# Reshaping a minibinder against a HigA family antitoxin

The starting design is an 85-residue helical minibinder that rests its first two helices, and the loop between them, against a HigA family addiction module antitoxin from Pseudomonadota.

Target: MRTITRNAGIRQHNPPHPGEVLAGLWMGPLGLTVTAVADALGVSRKTVSKIVNGGGAITPEMAMRLELAFGASAQSWLGHQSAYDLWQVEQERARLAKQVQRIPQAA

Starting design: MSEKEIKRAAKRLFSELLRSLKANPEYDPKEVEDQFKRVLKILPDEVKKEFKKVFDKAQKDVSKKVKNGDYQEVIDALKELIDEI

The two are predicted to dock like this:
């Protein structure tokens, strides 16, 4: 395989949690504190801290707040969350495979 | 900040950008370009001055490949930038 397409279903190894993206690509380079981000998003410092440390998920509402505050699309923020979540579940593939039966499909 | 430290900081930031873009299927070529331009703008002035020619070339390459609509070509342009800094 010489080409990987994003829509071909090939998942990237160990994608960053969206909080890592927020901290590393936005907060750090812009010199933004948790407090400043919380103020800009209109949420509590605790909410932002949970996201940044990887304990909080990006909801659709949070994705919209991030789009409004930073300009990166809500879809891209949700994409980070989905990629992260699927990678975590991928580590359980063997366990899930024992519980799930393939539904036969016509050729 | 020493030249070595400047190079390391810029390389780290673009490497983090590349990793995030590759991991997320929701980025289209235009949004990849937007993220690249944003990172260029927020770099310290020392970094921008030090690598001006490299960054100008990379920005032209990325913009050209975005017009082609090939996501992988844009990703490859970012990899080339990281190798040059």
């Amino acid at each position: 395989m010489r080409t990987i397409t994003r829509n071909a279903g090939i998942r990237q190894h160990n994608p960053p949690h969206p909080g890592e993206v927020l901290a590393g690509l936005w907060m750090g380079p812009l010199g933004l504190t948790v407090t400043a981000v919380a103020d800009a998003l209109g949420v509590s410092r605790k909410t932002v801290s949970k996201i940044v440390n990887g304990g909080g998920a990006i909801t659709p509402e949070m994705a919209m707040r991030l789009e409004l505050a930073f300009g990166a699309s809500a879809q891209s923020w949700l994409g980070h969350q989905s990629a992260y979540d699927l990678w975590q579940v991928e580590q359980e593939r063997a366990r899930l495979a024992k519980q799930v039966q393939r539904i036969p499909q016509a050729a | 900040m020493s030249e070595k430290e400047i190079k390391r900081a810029a390389k780290r930031l673009f490497s983090e950008l590349l990793r995030s873009l590759k991991a997320n299927p929701e980025y289209d070529p235009k949004e990849v370009e937007d993220q690249f331009k944003r990172v260029l703008k927020i770099l310290p002035d020392e970094v921008k001055k030090e690598f001006k020619k490299v960054f100008d070339k990379a920005q032209k390459d990325v913009s050209k490949k975005v017009k082609n609509g090939d996501y992988q070509e844009v990703i490859d342009a970012l990899k080339e930038l990281i190798d040059e800094i």

Target residues are always labelled as such; all others are the binder's. Helix 1 lays E16 and L17 against target L25, while R19 forms a salt bridge with target E20. In the loop, N24 and Y27 hydrogen-bond to target H80. Helix 2 meets target S73, W26 and P29.

None of these binders has been made or assayed, so all structures and binding effects are predictions.

## Trial 1

What does M1P do at the N-terminus, where M1 has no stable target contact?

Result: The predicted effect is strongly negative. No reliable binding pose emerges, and the contacts do not explain why.

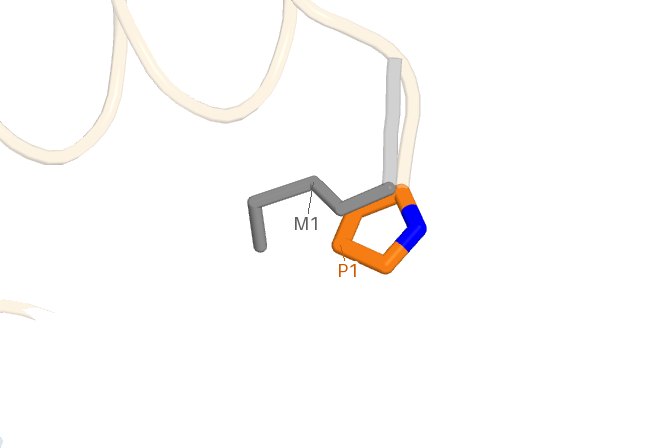
M1P, with no target residue nearby; close-ups show old side chains in gray, new ones in orange and target residues in blue. In every panel, a dashed line is a polar contact in that particular model; a bond that most other predictions lack is treated as absent in the text.

## Trial 2

V39, in helix 2, makes no lasting contact with the target. How does V39L fare?

Result: The calculation favors it, and V39L is carried forward. L39 meets target P29, while L13 loses that contact. Leucine's extra length probably reaches a nonpolar surface that valine cannot.

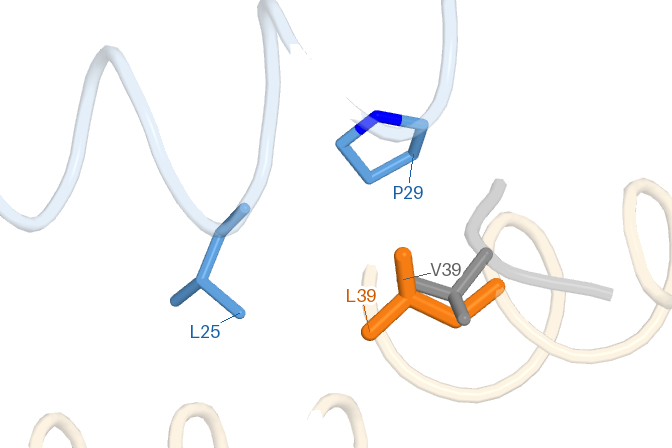
V39L beside target L25 and P29.

## Trial 3

Loop residue Y27 lies against target S76 and H80, hydrogen-bonding to the latter. What happens when Y27F removes its hydroxyl?

Result: The mutation is strongly disfavored by the calculation. The binder cannot be placed with confidence, so the drop cannot be traced to a particular contact.

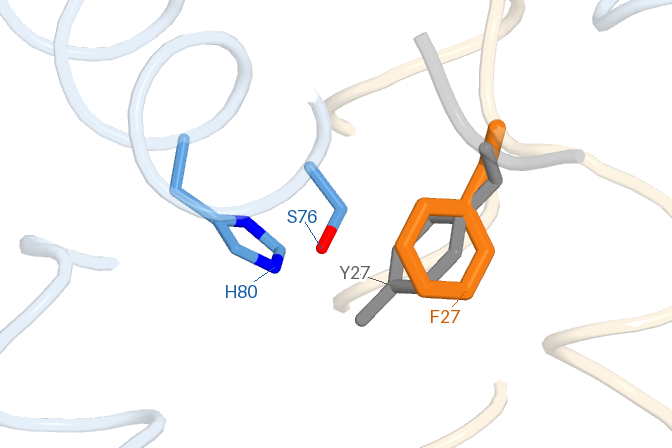
Y27F overlaid on the earlier pose, with target S76 and H80.

## Trial 4

S15, in helix 1, has no steady partner on the target. What does the added methyl of S15T do?

Result: The predicted effect is neutral. T15 stays out of contact too, and E16 slips off target L25 at no evident cost.

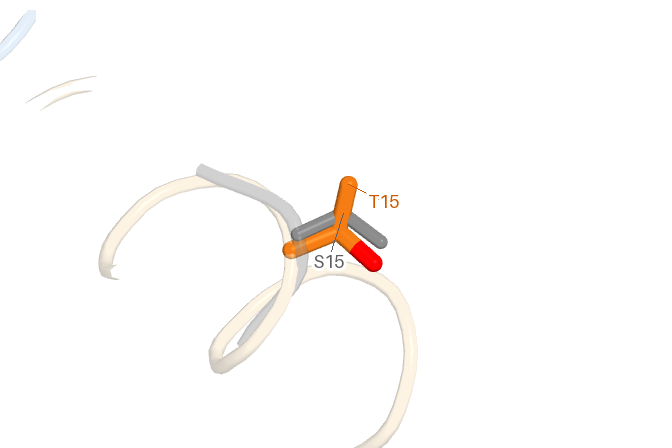
S15T, with no target residue close enough to draw.

## Trial 5

I42, in helix 2, rests on target P29. What follows from trimming it with I42A?

Result: The prediction hardly moves. Alanine still reaches target P29, suggesting that this contact needs little bulk. Elsewhere, Y27 loses its hydrogen bond to target H80.

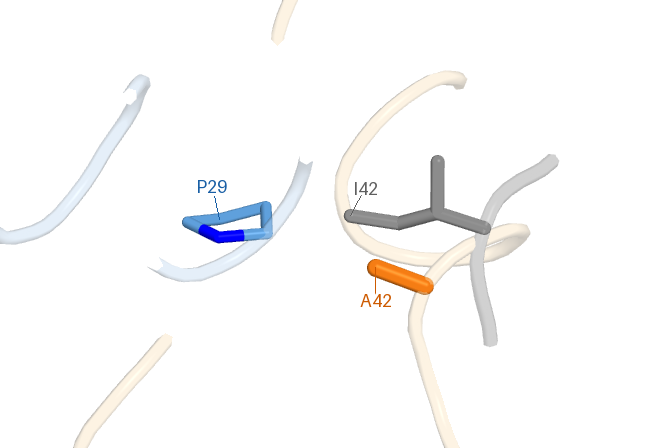
I42A beside target P29.

## Trial 6

Where helix 1 enters the loop, A23 touches target Q12 and P15, N24 hydrogen-bonds to target H80 and the target S76 backbone, and P25 grazes target R6. How does A23T/N24V/P25D fare?

Result: The predicted effect is negative. T23 contacts target P15 and H80, and D25 forms a salt bridge with target R6, but V24 only leans on target H80. Losing asparagine's hydrogen bonds may outweigh the gains, although no single mutation can be blamed.

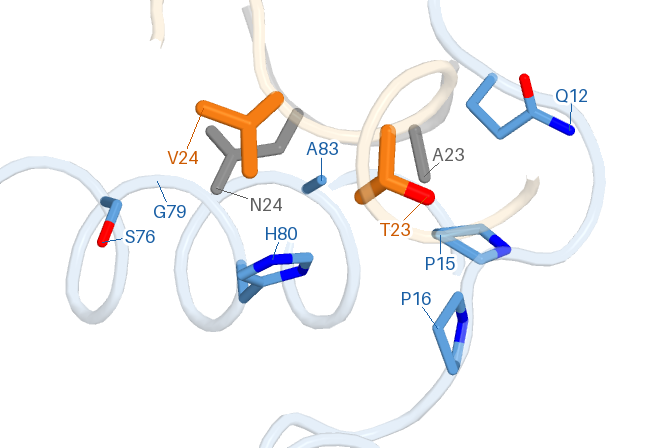
A23T/N24V near target Q12, P15, S76, G79 and H80.

## Trial 7

E16 touches target L25, E31 in helix 2 hydrogen-bonds to target S73 and S76, and loop residue D70 has no stable contact. What does E16R/E31D/D70N do?

Result: The calculation shows no clear preference. R16 lies against target G24 and L25, the shorter D31 keeps the hydrogen bonds to both serines, and N70 remains unengaged. Preserving the main contacts may explain the tie.

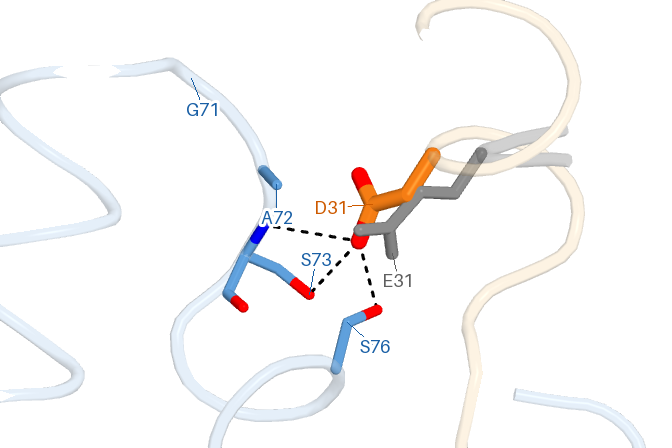
E31D with target G71, A72, S73 and S76.

## Trial 8

In the best design so far, E16 in helix 1 still rests on target L25. What happens with E16L?

Result: The predicted effect is positive, and E16L joins V39L. L16 nestles among target P16, E20, G24 and L25. A branched, nonpolar side chain seems to fit this patch better than glutamate or arginine. Removing a negative charge near target E20 may also help, though the arginine combination does that without gain.

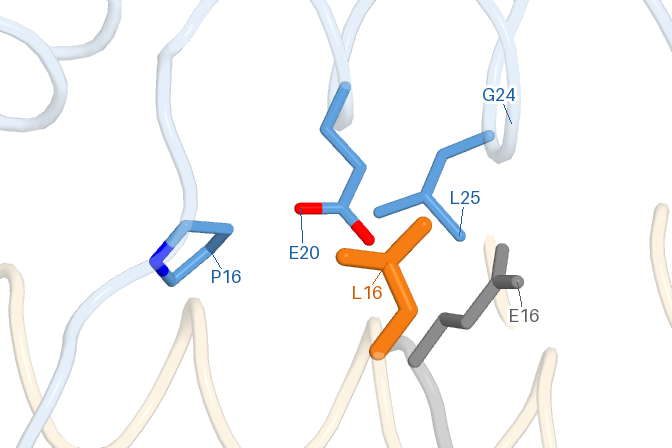
E16L among target P16, E20, G24 and L25.

## Trial 9

K22, late in helix 1, lies against target Q12. What comes of K22A?

Result: The predicted effect is negligible. The contact with target Q12 gives way to a hydrogen bond from the A22 backbone to target N7, so the lysine side chain appears dispensable.

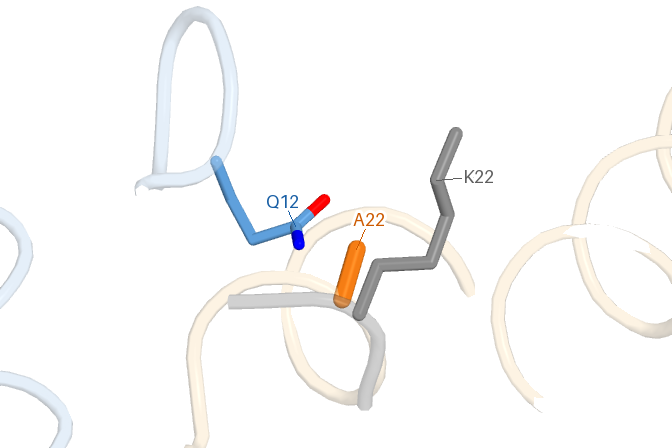
K22A beside target Q12.

## Trial 10

R19 pairs with target E20, touches target P16 and hydrogen-bonds to the target N14 backbone. K22 meets target Q12, and N24 bonds to target S76 and H80. How does R19V/K22Y/N24Q fare?

Result: The calculation disfavors the combination. The pose shifts, with V19 retaining only target P16 and Q24 only touching target S76. Y22 keeps target Q12 and bonds through its backbone to target N7. Lost polar contacts at positions 19 and 24 are a plausible cause, but their effects are not separated.

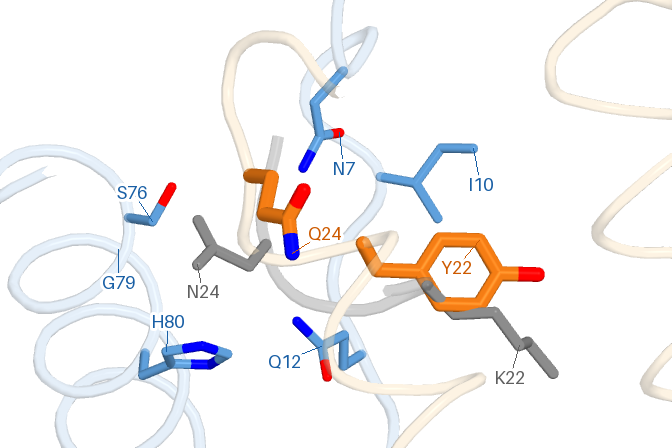
K22Y/N24Q with target N7, Q12, S76 and H80.

## Trial 11

With L16 now in place, I42 still sits on target P29. What does I42A do in this setting?

Result: Again the predicted effect is neutral. A42 keeps the proline contact, reinforcing the idea that a small side chain suffices.

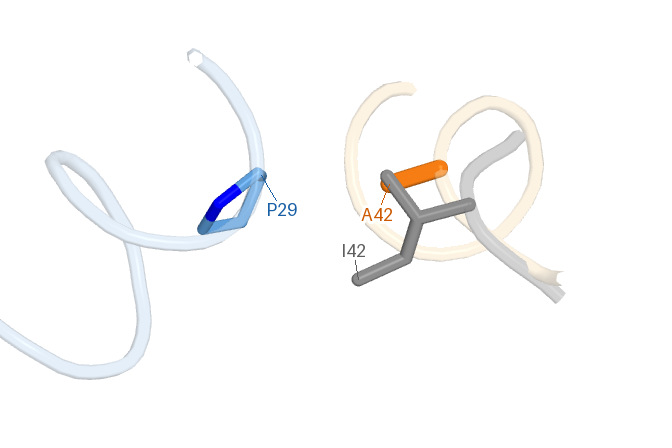
I42A next to target P29.

## Trial 12

S20, in helix 1, lightly brushes target P16, V21, L25 and H80. What happens when S20H introduces a ring?

Result: This mutation has a negative predicted effect. H20 presses against target V21, L25 and H80 and hydrogen-bonds to the last, while N24 loses its own bond to that histidine. The ring may crowd the site and displace useful neighboring contacts.

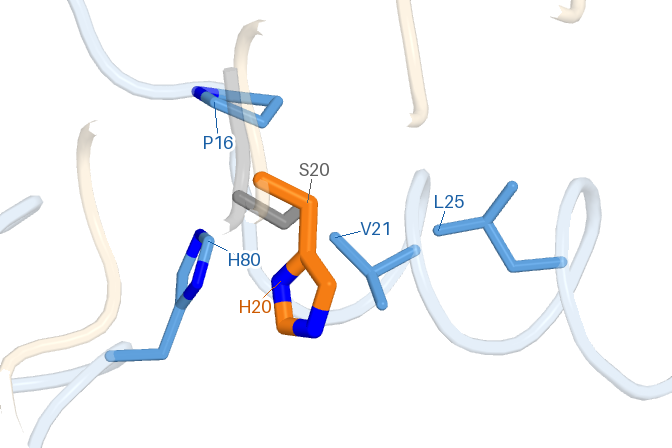
S20H among target P16, V21, L25 and H80.

## Trial 13

What if S20A instead shrinks this serine, which only skims the target?

Result: The calculation neither favors nor disfavors it. A20 stays in faint contact with target P16, V21 and H80. Small size seems to matter more here than the hydroxyl.

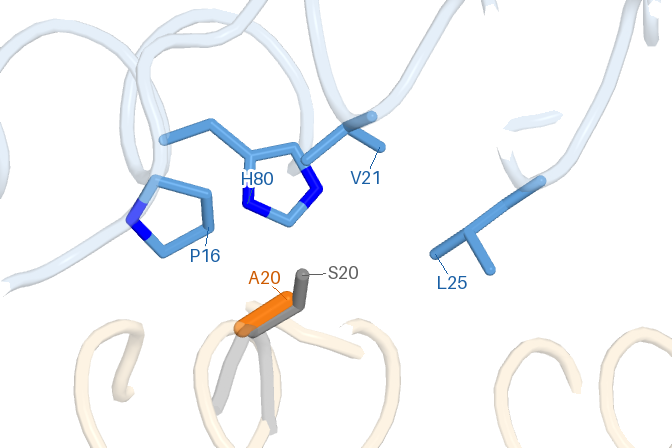
S20A among target P16, V21, L25 and H80.

## Trial 14

How does I42Y, which makes the side chain on target P29 aromatic, compare with the best design so far?

Result: Predicted binding is about the same. Y42 covers target G28 as well as target P29, but this position appears indifferent to size.

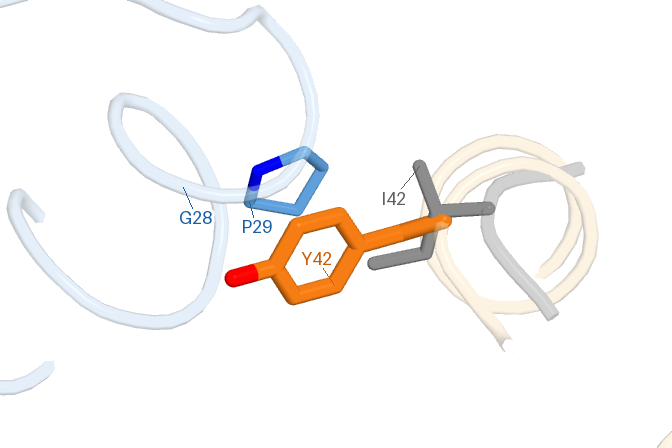
I42Y beside target G28 and P29.

## Trial 15

Y27 now rests on target H80 without a hydrogen bond. What follows when Y27G removes the side chain?

Result: The predicted effect is neutral. G27 has no stable target contact, while S20 gains a hydrogen bond to target H80, which may compensate.

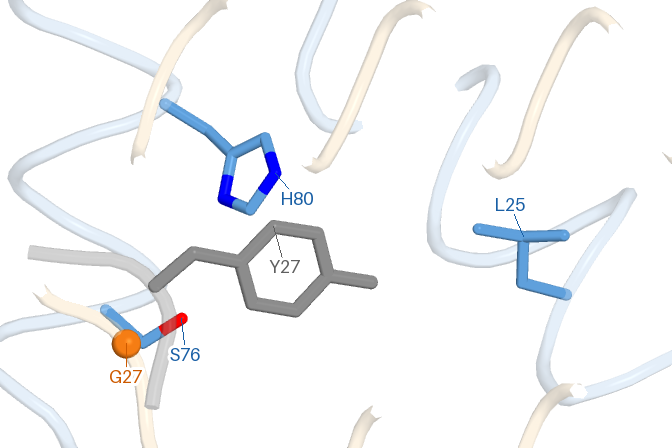
Y27G near target L25, S76 and H80.

## Trial 16

Loop residue E26 touches target Q75. What does E26N change?

Result: The calculation finds little difference. N26 adds a hydrogen bond to the target Q75 backbone and a contact with target G79, but these bring no evident advantage.

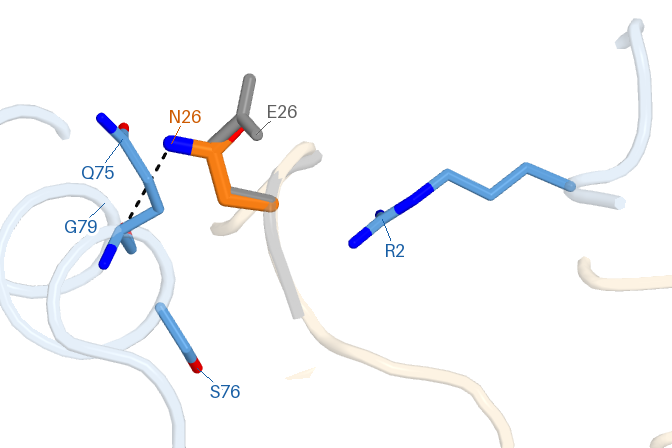
E26N with target R2, Q75, S76 and G79.

## Trial 17

Y27 touches target H80. In helix 4, Y71 meets target R6, and I75 has no lasting target contact. How does Y27F/Y71R/I75L fare?

Result: The combination is favored by the calculation and kept. None of the new side chains steadily touches the target, but S20 now hydrogen-bonds to target H80 through both backbone and side chain. N24 switches its bond from the backbone of target S76 to that residue's side chain. The benefit may be indirect and cannot be assigned to one mutation. Y27F alone is strongly disfavored in trial 3, so its effect apparently depends on the surrounding sequence.

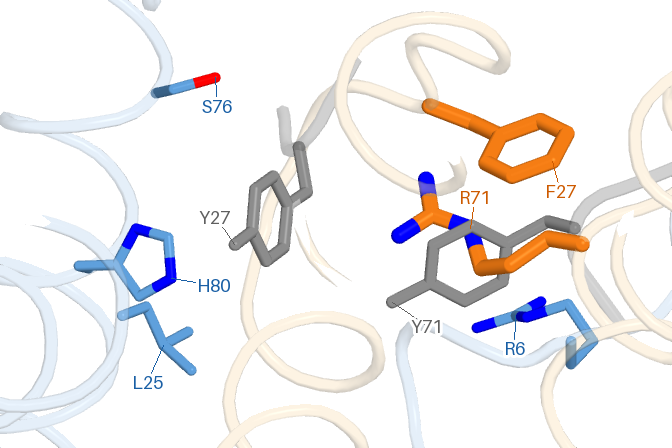
Y27F/Y71R with target R6, L25, S76 and H80.

## The final design

The overall best carries E16L/Y27F/V39L/Y71R/I75L and is strongly favored by the calculation over the start.

Final sequence: MSEKEIKRAAKRLFSLLLRSLKANPEFDPKEVEDQFKRLLKILPDEVKKEFKKVFDKAQKDVSKKVKNGDRQEVLDALKELIDEI

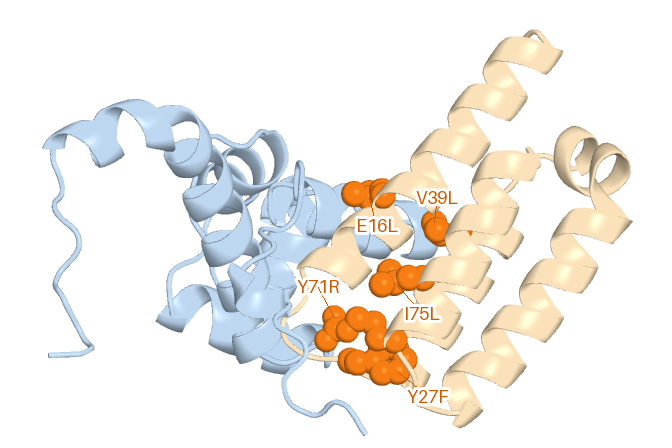
The final complex, with the target pale blue, the binder pale orange and side chains that differ from the start as orange spheres.

## What this target wants

The predictions favor nonpolar side chains around target L25. Leucine at position 16 covers that residue along with target P16, E20 and G24. Leucine at 39 first reaches target P29 and, in the final design, joins L17 on target L25. Nearby, E31 and R38 lie against target W26.

Around this patch, the favored designs retain polar contacts: R19 with target E20 and N14, S20 with target H80, and N24 with target S76. Position 20 does best when small, while position 42 accepts alanine, isoleucine or tyrosine. Position 27 depends on context.

The predictions argue against histidine at 20, proline at 1, and combinations that strip the hydrogen bonds of N24, with or without those of R19.